# Shaping a minibinder against a Turicibacter RNA 2',3'-cyclic phosphodiesterase

The starting design was a helical minibinder of 94 residues, modelled against an RNA 2',3'-cyclic phosphodiesterase from Turicibacter.

Target sequence: MKRLFIGVKFSDDVNDYFQTSQLMVEKYCERANYTRYDNFHLTLRFLGMIEESKVPEIVQIIKDLEVQRMKLFFDHIGFFNKKGRYVIYMGCQPAVELTDYVMKLNDKLVKHSLIEKGEQIYTPHITLCRHSKLLVPLVDISRGITIERQAEILNVTLFESINVDGTLMYRPLFTRELV

Starting design: QYTLEDVKKYMSKDVIKILKDFYEENKEELGMSLEEFLIYMLKLEDFLFDQFINNPKAAINYLKSMGFTEEEASILTEEFLYDDFGFSFGYYPY

Folding the sequences together gives this model.
């Protein structure tokens, strides 16, 4: 069994922007679990625990789906409330091409019995930190940090989530470069 | 405080399955209902974060001391401390 997700890795200049924004967020937090630089990513679909024998099937879905390079415009700091602790993320303007791709990807994965059909809302985001305990109200963070960054989705990668000696790592199993 | 709806909201199907299987193997020793156990484990997530932030090996060892296997403890720790993969249930944007 492997813990798998399908996602996007950005260029170093974009990851540097994420890290700079993360440092700005850190000033407002008492404690949080900050995303490691090497782990910055956009999740397209979490798969959970998957039998290793199914990896070729997932790879074929990634290879076969029609998709081109896509532009994103990151424009805000957002928050997910998880039991009174927050995931703080960088969010983007609505991205119709990305949402359409994720919907088609999910449909294929359902047809292959790799995920269950659901009504989950896809919110594209770059997690900056998790389990944050805030020093200030949420609005002070979003007002205090301006986000304006264009980025391009250049690849789709099947990642394995692994813990190596206490370090969370995302190991690429297959990468499709987009044109 | 926490309810069964919170469990469904904050825990993946993989984690819920691990916890249900663990409950069935240990229910006489646990002395609580399945619902009570799942809510207890949701509260345990907060404890593990507070005690073992940035120390997932210690969190894994704590869970193994409760009777989870190494694989189960690793999966629970990844979800409880990192939450990248709780996304099966969607996020609440603000």
């Amino acid at each position: 069994m492997k813990r798998l997700f399908i996602g996007v890795k950005f260029s170093d200049d974009v990851n540097d922007y994420f890290q700079t924004s993360q440092l700005m967020v850190e000033k407002y937090c008492e404690r949080a679990n900050y995303t490691r630089y090497d782990n910055f990513h956009l999740t397209l679909r979490f798969l959970g625990m998957i039998e290793e024998s199914k990896v070729p099937e997932i790879v074929q879905i990634i290879k076969d789906l029609e998709v081109q390079r896509m532009k994103l415009f990151f424009d805000h700091i957002g928050f997910f409330n998880k039991k009174g602790r927050y995931v703080i993320y960088m969010g983007c303007q609505p991205a119709v091409e990305l949402t359409d791709y994720v919907m088609k990807l999910n449909d294929k994965l359902v047809k292959h019995s790799l995920i269950e059909k659901g009504e989950q809302i896809y919110t594209p985001h770059i997690t900056l930190c998790r389990h944050s305990k805030l020093l200030v109200p949420l609005v002070d963070i979003s007002r205090g940090i301006t986000i304006e960054r264009q980025a391009e989705i250049l690849n789709v990668t099947l990642f394995e989530s692994i813990n190596v000696d206490g370090t969370l790592m995302y190991r690429p199993l297959f990468t499709r470069e987009l044109v | 405080q926490y309810t069964l709806e919170d469990v469904k909201k904050y825990m993946s199907k993989d984690v819920i399955k691990i916890l249900k299987d663990f409950y069935e193997e240990n229910k006489e020793e646990l002395g609580m209902s399945l619902e009570e156990f799942l809510i207890y484990m949701l509260k345990l997530e907060d404890f593990l974060f507070d005690q073992f932030i940035n120390n997932p090996k210690a969190a894994i060892n704590y869970l193994k001391s409760m009777g989870f296997t190494e694989e189960e403890a690793s999966i629970l720790t990844e979800e409880f401390l990192y939450d990248d993969f709780g996304f099966s249930f969607g996020y609440y944007p603000y």

All structures and outcomes described here were computed, and none was tested by experiment.

The binder sat against a positively charged surface of strands and loops. From its third helix, E45 formed salt bridges with the target's K82 and K83, D46 with K83, and D50 with R31 and R85, while F49 rested on R85 and H131. From its fifth helix, E78 and E79 paired with the target's R3, and Y82 lay against N33 and L168. In the loop that followed, D84 paired with the target's R130, and F85 nestled among R3, F5, F46, S161 and Y170. Near the binder's other end, Y10 leaned on the two target lysines.

Each variant was built on and compared with the reference, meaning the best design up to that point. Every change was made in the binder.

## 1. F87I

Predicted binding was about the same with F87I, in the binder's tail loop. Neither phenylalanine nor the smaller isoleucine held a steady contact with the target, so the ring appeared dispensable. The binder's Y92 settled onto the target's F80 and V87, without evident benefit. The starting design remained the reference.

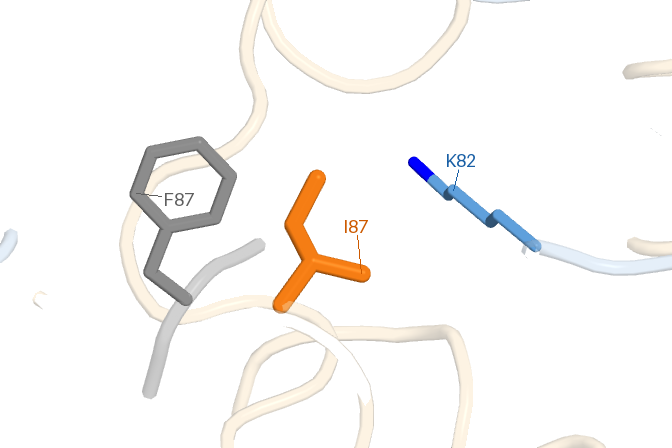
F87I near the target's K82, with the old binder laid onto the new pose; in close-ups the old side chain is gray, the new one orange and the target's residues blue. The close-ups each come from a single predicted structure, whose polar contacts are dashed; the text goes by what most predictions agree on, which may be fewer bonds.

## 2. F49Y

F49Y, in the third helix, made no appreciable difference to predicted binding. Tyrosine kept the packing on the target's R85 and H131, hydrogen-bonded to the H131 backbone, and added packing and a backbone hydrogen bond with R31. However, the binder's D50 lost its salt bridge to R31, which may have offset these gains. The change was not kept.

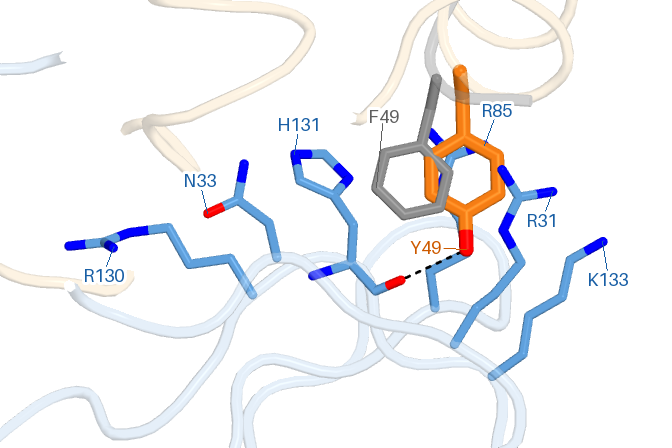
F49Y among the target's R31, N33, R85, R130 and H131.

## 3. D46M

The D46M variant was a far poorer predicted binder and was discarded. Aspartate in the third helix had formed a salt bridge with the target's K83, which neutral methionine cannot do. The variant could not be placed reliably on the target, so its contacts were unknown, but the result suggested that a negative charge mattered here.

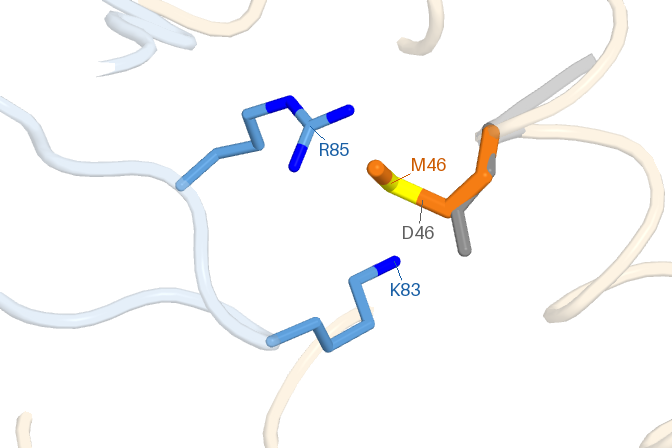
D46M beside the target's K83 and R85.

## 4. E71K

Reversing a charge in the fifth helix with E71K left predicted binding essentially unchanged. Glutamate had only grazed the target's M1 and M49, and lysine only grazed M1. Charge probably mattered little at this peripheral position, and the reference stood.

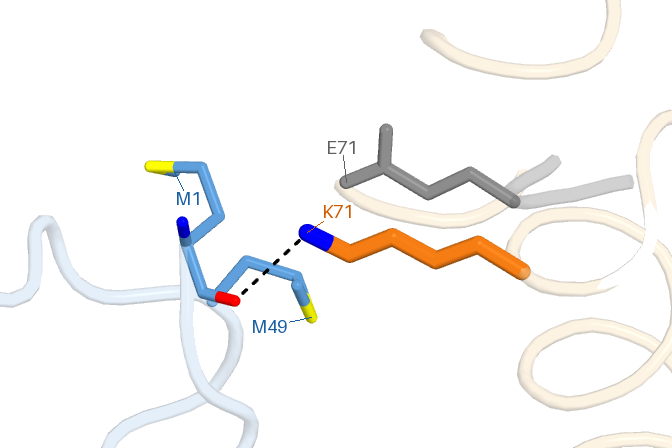
E71K near the target's M1 and M49.

## 5. L42I, E79V and Y92H

Together, L42I, E79V and Y92H gave weaker predicted binding and were dropped. L42, in the third helix, had packed on the target's K83 and reached it with a backbone hydrogen bond. E79, in the fifth, had paired with R3, while Y92 in the tail had no stable partner. Losing the salt bridge or adding β-branching to a helix could have hurt, but the complex was too uncertain to read and no single change could be blamed.

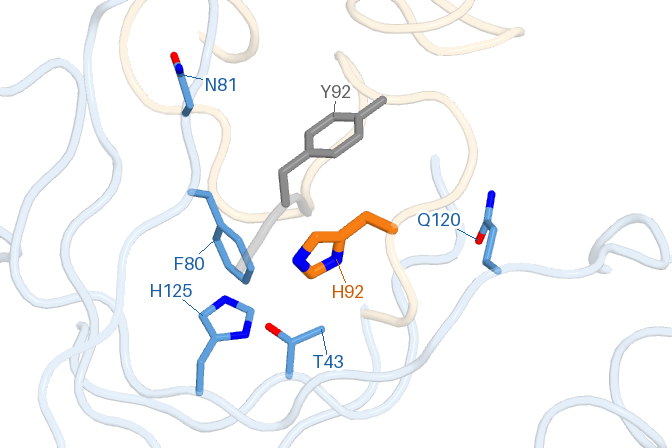
Y92H near the target's F80, N81, Q120 and H125, with the variant laid onto the earlier design's pose.

## 6. Y91I

With Y91I, the design was neither a better nor a poorer predicted binder. Neither side chain at this tail position engaged the target steadily. Elsewhere, small shifts, including a new hydrogen bond from the binder's E78 to the target's S161, brought no net gain. Tyrosine was retained.

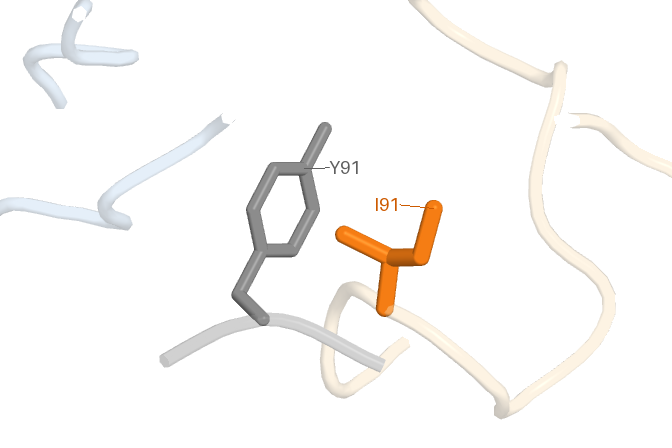
Y91I, with the old binder laid onto the new pose and no target residue close enough to be drawn.

## 7. Y10D, D50N and Y91I

Predicted binding was far weaker when Y10D, D50N and Y91I were combined, and the reference stayed. Y10, in the first helix, had offered its ring to the target's K82 and K83. D50 had formed salt bridges with R31 and R85, which uncharged asparagine cannot reproduce. No dependable arrangement emerged for the variant. Since Y91I alone had been tolerated, suspicion fell on the other changes, singly or together.

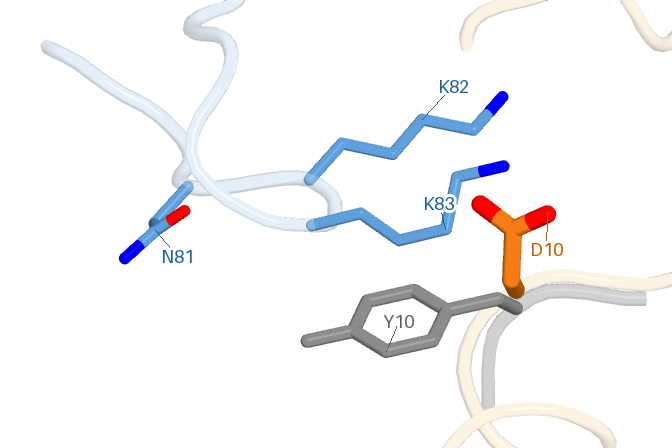
Y10D beside the target's N81, K82 and K83.

## 8. P93S

P93S, next to the binder's C-terminus, left predicted binding much as it was. Neither proline nor serine made a lasting contact with the target, and the rigidity of proline seemed unnecessary here. The change was not carried forward.

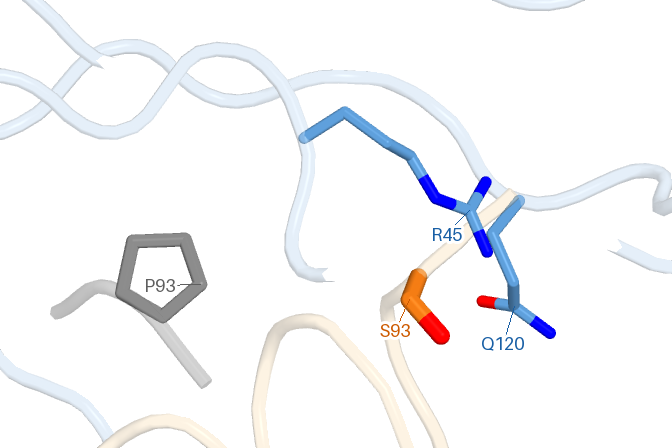
P93S near the target's R45 and Q120, with the old binder laid onto the new pose.

## 9. Y92E

Predicted binding also held level with Y92E. Tyrosine had lacked a steady partner, and glutamate merely brushed the target's F79 and F80. Even on this basic target, an added acid apparently offered little without a positive group to pair with. The reference was unchanged.

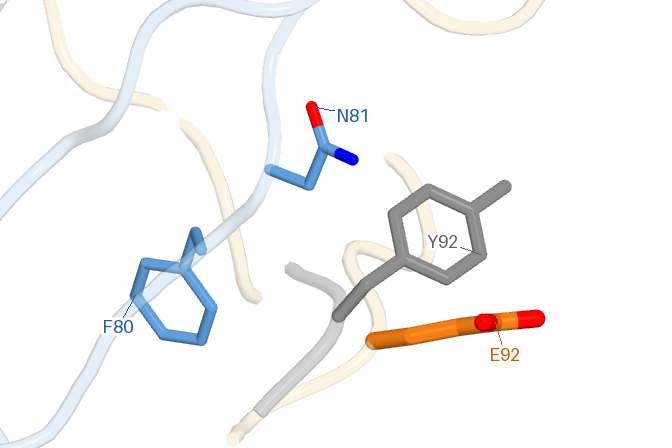
Y92E near the target's F80 and N81.

## 10. D84Y

D84Y produced a poorer predicted binder and was set aside. In the loop after the fifth helix, aspartate had formed a salt bridge with the target's R130 and a hydrogen bond with Y170. Tyrosine removed the charge and added a bulky ring, either of which might have disturbed this polar site. The variant's placement was too doubtful to distinguish these explanations.

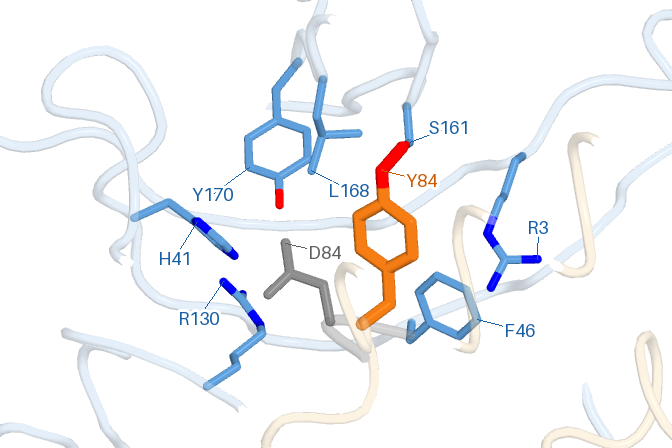
D84Y among the target's R3, R130, S161, L168 and Y170.

## 11. I53P

There was no clear change in predicted binding with I53P, in the loop after the third helix. Isoleucine had lightly touched the target's R31, A32 and N33, whereas proline skimmed only N33. The binder's neighbouring N54 gained a hydrogen bond to the backbone of the target's A32, without apparent advantage. Isoleucine stayed.

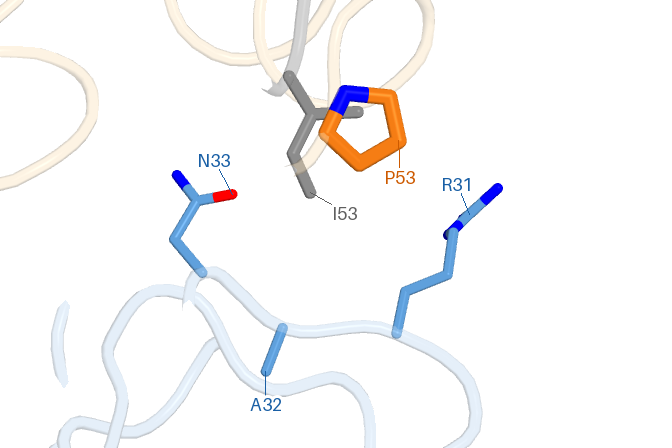
I53P beside the target's R31, A32 and N33.

## 12. S88A

The S88A variant was a comparable predicted binder and was not adopted. Serine in the tail had no consistent contact, while alanine formed a backbone-to-backbone hydrogen bond with the target's T123. Such a bond needs no particular side chain, so it probably reflected a shift of the loop.

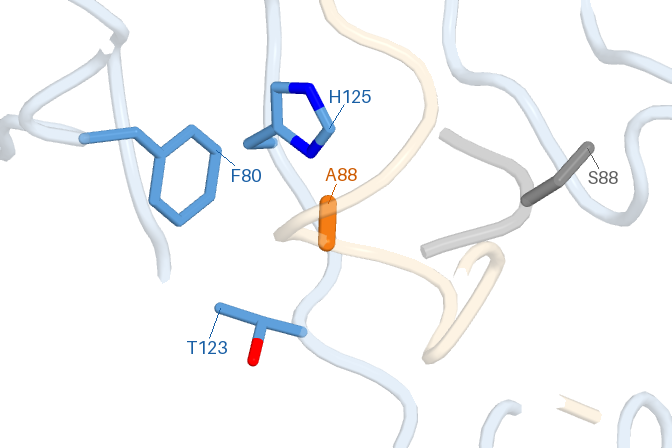
S88A near the target's F80, T123 and H125, with the old binder laid onto the new pose.

## 13. Y91K

Y91K had little effect on predicted binding. Like tyrosine and isoleucine before it, lysine found no steady partner on the target, which likely explained why a positive charge was tolerated. The starting design was still the reference.

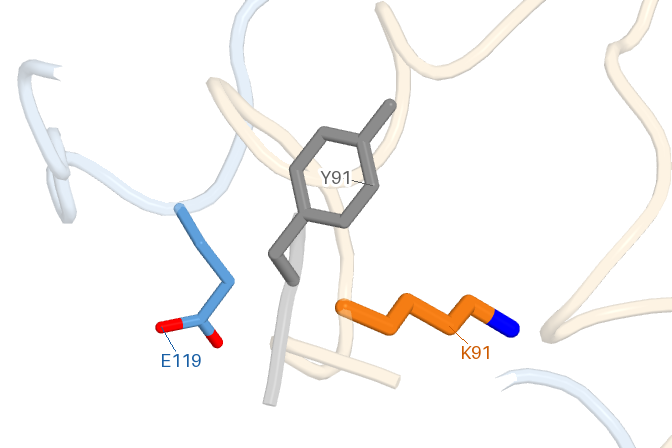
Y91K near the target's E119, with the old binder laid onto the new pose.

## 14. Y82P

Y82P, in the fifth helix, led to weaker predicted binding and was rejected. Tyrosine had packed on the target's N33 and L168, and its backbone had hydrogen-bonded to R130. Proline lacks both the aromatic ring and the amide hydrogen that helices rely on. Lost packing and a distorted backbone were both plausible causes, although the variant had no trustworthy pose to confirm either.

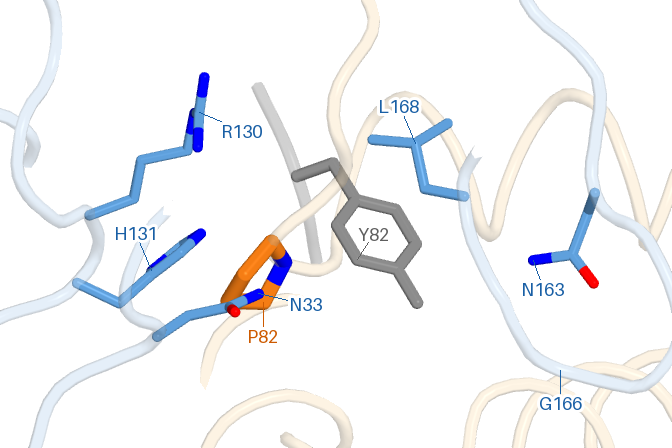
Y82P near the target's N33, R130, H131 and L168, with the variant laid onto the earlier design's pose.

## 15. F49V

Predicted binding was far stronger with F49V, which became the new reference. Valine preserved the third helix's packing on the target's R85 and H131 and gained a backbone hydrogen bond to R31. The binder's I53 now packed on the target's N33 and made a backbone hydrogen bond to it, while L81 lost its own.

Tyrosine at position 49 had produced several of the same contacts without benefit, so those alone could not explain the gain. A reasonable inference was that the smaller side chain let this region seat more comfortably than either ring did, while keeping the salt bridge between the binder's D50 and the target's R31.

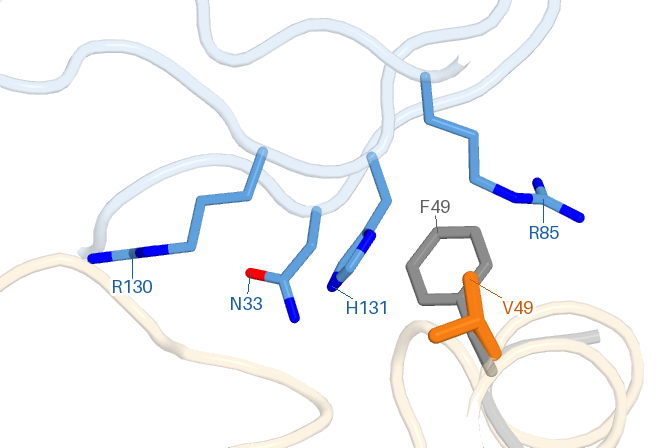
F49V among the target's N33, R85, R130 and H131.

## 16. E78D

Adding E78D gave a better predicted binder, and the reference now carried F49V and E78D. Glutamate in the fifth helix had paired with the target's R3, hydrogen-bonded to S161 and packed on L168. Aspartate, with the same charge and a shorter reach, instead packed on and hydrogen-bonded to N163.

Elsewhere, the binder's D46 gained a salt bridge with the target's R85, while D84 lost its bridge to R130. The benefit may therefore have come from a wider adjustment of the interface.

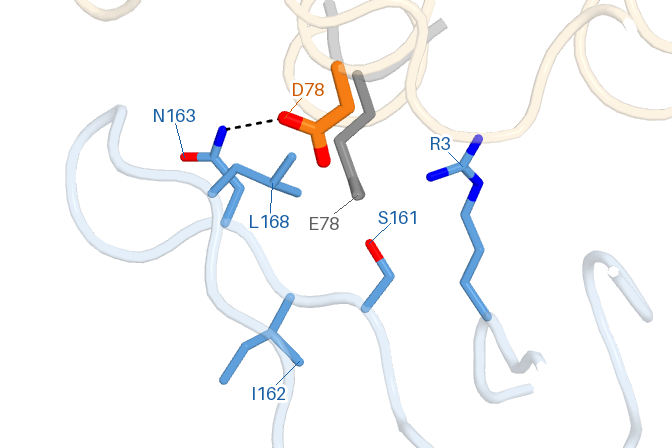
E78D among the target's R3, S161, N163 and L168.

## 17. Y91F

With Y91F, predicted binding was weaker, and the change was not kept. In the current reference, tyrosine just touched the target's Q120, whereas phenylalanine had no steady contact. The binder's Y92 lost its packing on the target's F80, although D84 regained its salt bridge with R130. The contacts did not explain the decline well, particularly as isoleucine and lysine had been tolerated here in the starting design.

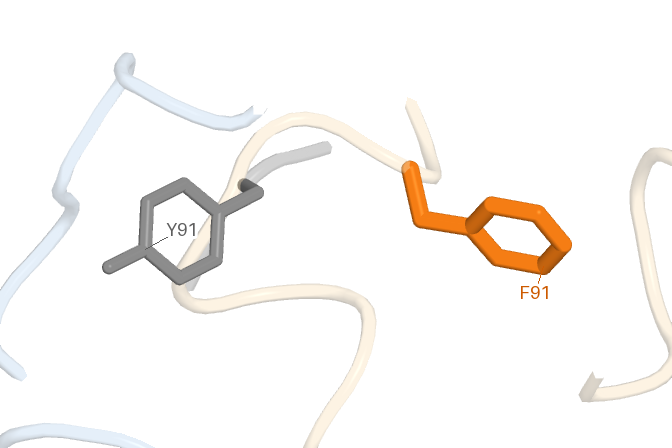
Y91F, with the old binder laid onto the new pose and no target residue close enough to be drawn.

## 18. S12H, Y62F and F89N

The combination of S12H, Y62F and F89N made predicted binding stronger and became the reference. In an early loop, histidine packed on the target's F46, where serine had made no steady contact. Positions 62, in the fourth helix, and 89, in the tail, had no lasting target contact before or after. The binder's D78 gained a salt bridge with the target's R3, and E79 gained one with K82. The histidine contact was suggestive, but none of the changes was tested alone, so the credit belonged to the set.

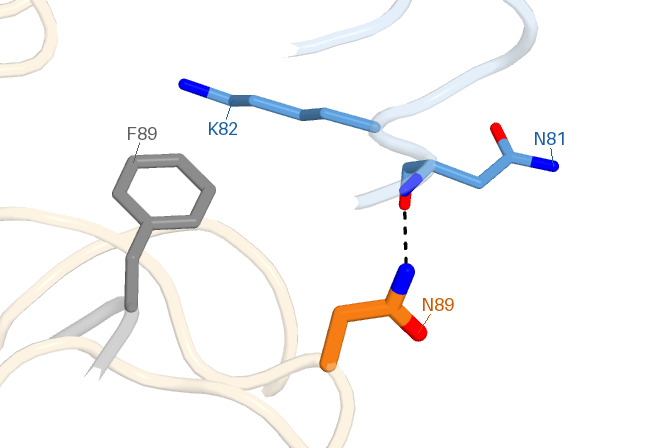
F89N near the target's N81 and K82, with the old binder laid onto the new pose.

## The final design

The best design carried S12H, F49V, Y62F, E78D and F89N. It was a far better predicted binder than the starting design, and its interface was modelled with confidence.

Final sequence: QYTLEDVKKYMHKDVIKILKDFYEENKEELGMSLEEFLIYMLKLEDFLVDQFINNPKAAINFLKSMGFTEEEASILTDEFLYDDFGFSNGYYPY

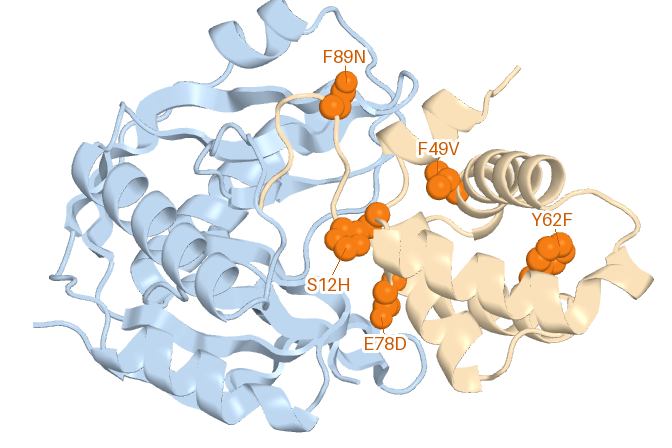
The whole final complex, with the target in pale blue, the binder in pale orange and the side chains that differ from the start as orange spheres.

## What this target wants from a binder

The predictions favored acidic side chains placed directly against the target's lysines and arginines. In the final design, the binder's E45, D46 and D50 engaged the target's K82, K83, R85 and R31. The binder's E79 and D83 also paired with K82, while D78 and D84 paired with R3. Single changes supported aspartate at 46 and 84, and preferred it to glutamate at 78.

Between these charges, the predictions favored well-fitted packing. Binder position 49, against the target's R85 and H131, did better with compact valine than with either aromatic ring tried. Position 82 did better with tyrosine, lying on the target's N33 and L168, than with proline. The final model also placed the binder's Y10 on the target's K82 and K83, and H12, F85 and Y94 on its F46, although these contributions were never isolated.

The changes to avoid, by these predictions, were replacing the aspartates at 46 or 84 with larger neutral residues, putting proline at 82, and altering Y10 and D50, or L42, E79 and Y92, in the combinations tried. Changes at the edge of the interface or in the loosely engaged tail usually achieved little, though Y91F showed that they could still carry a predicted cost.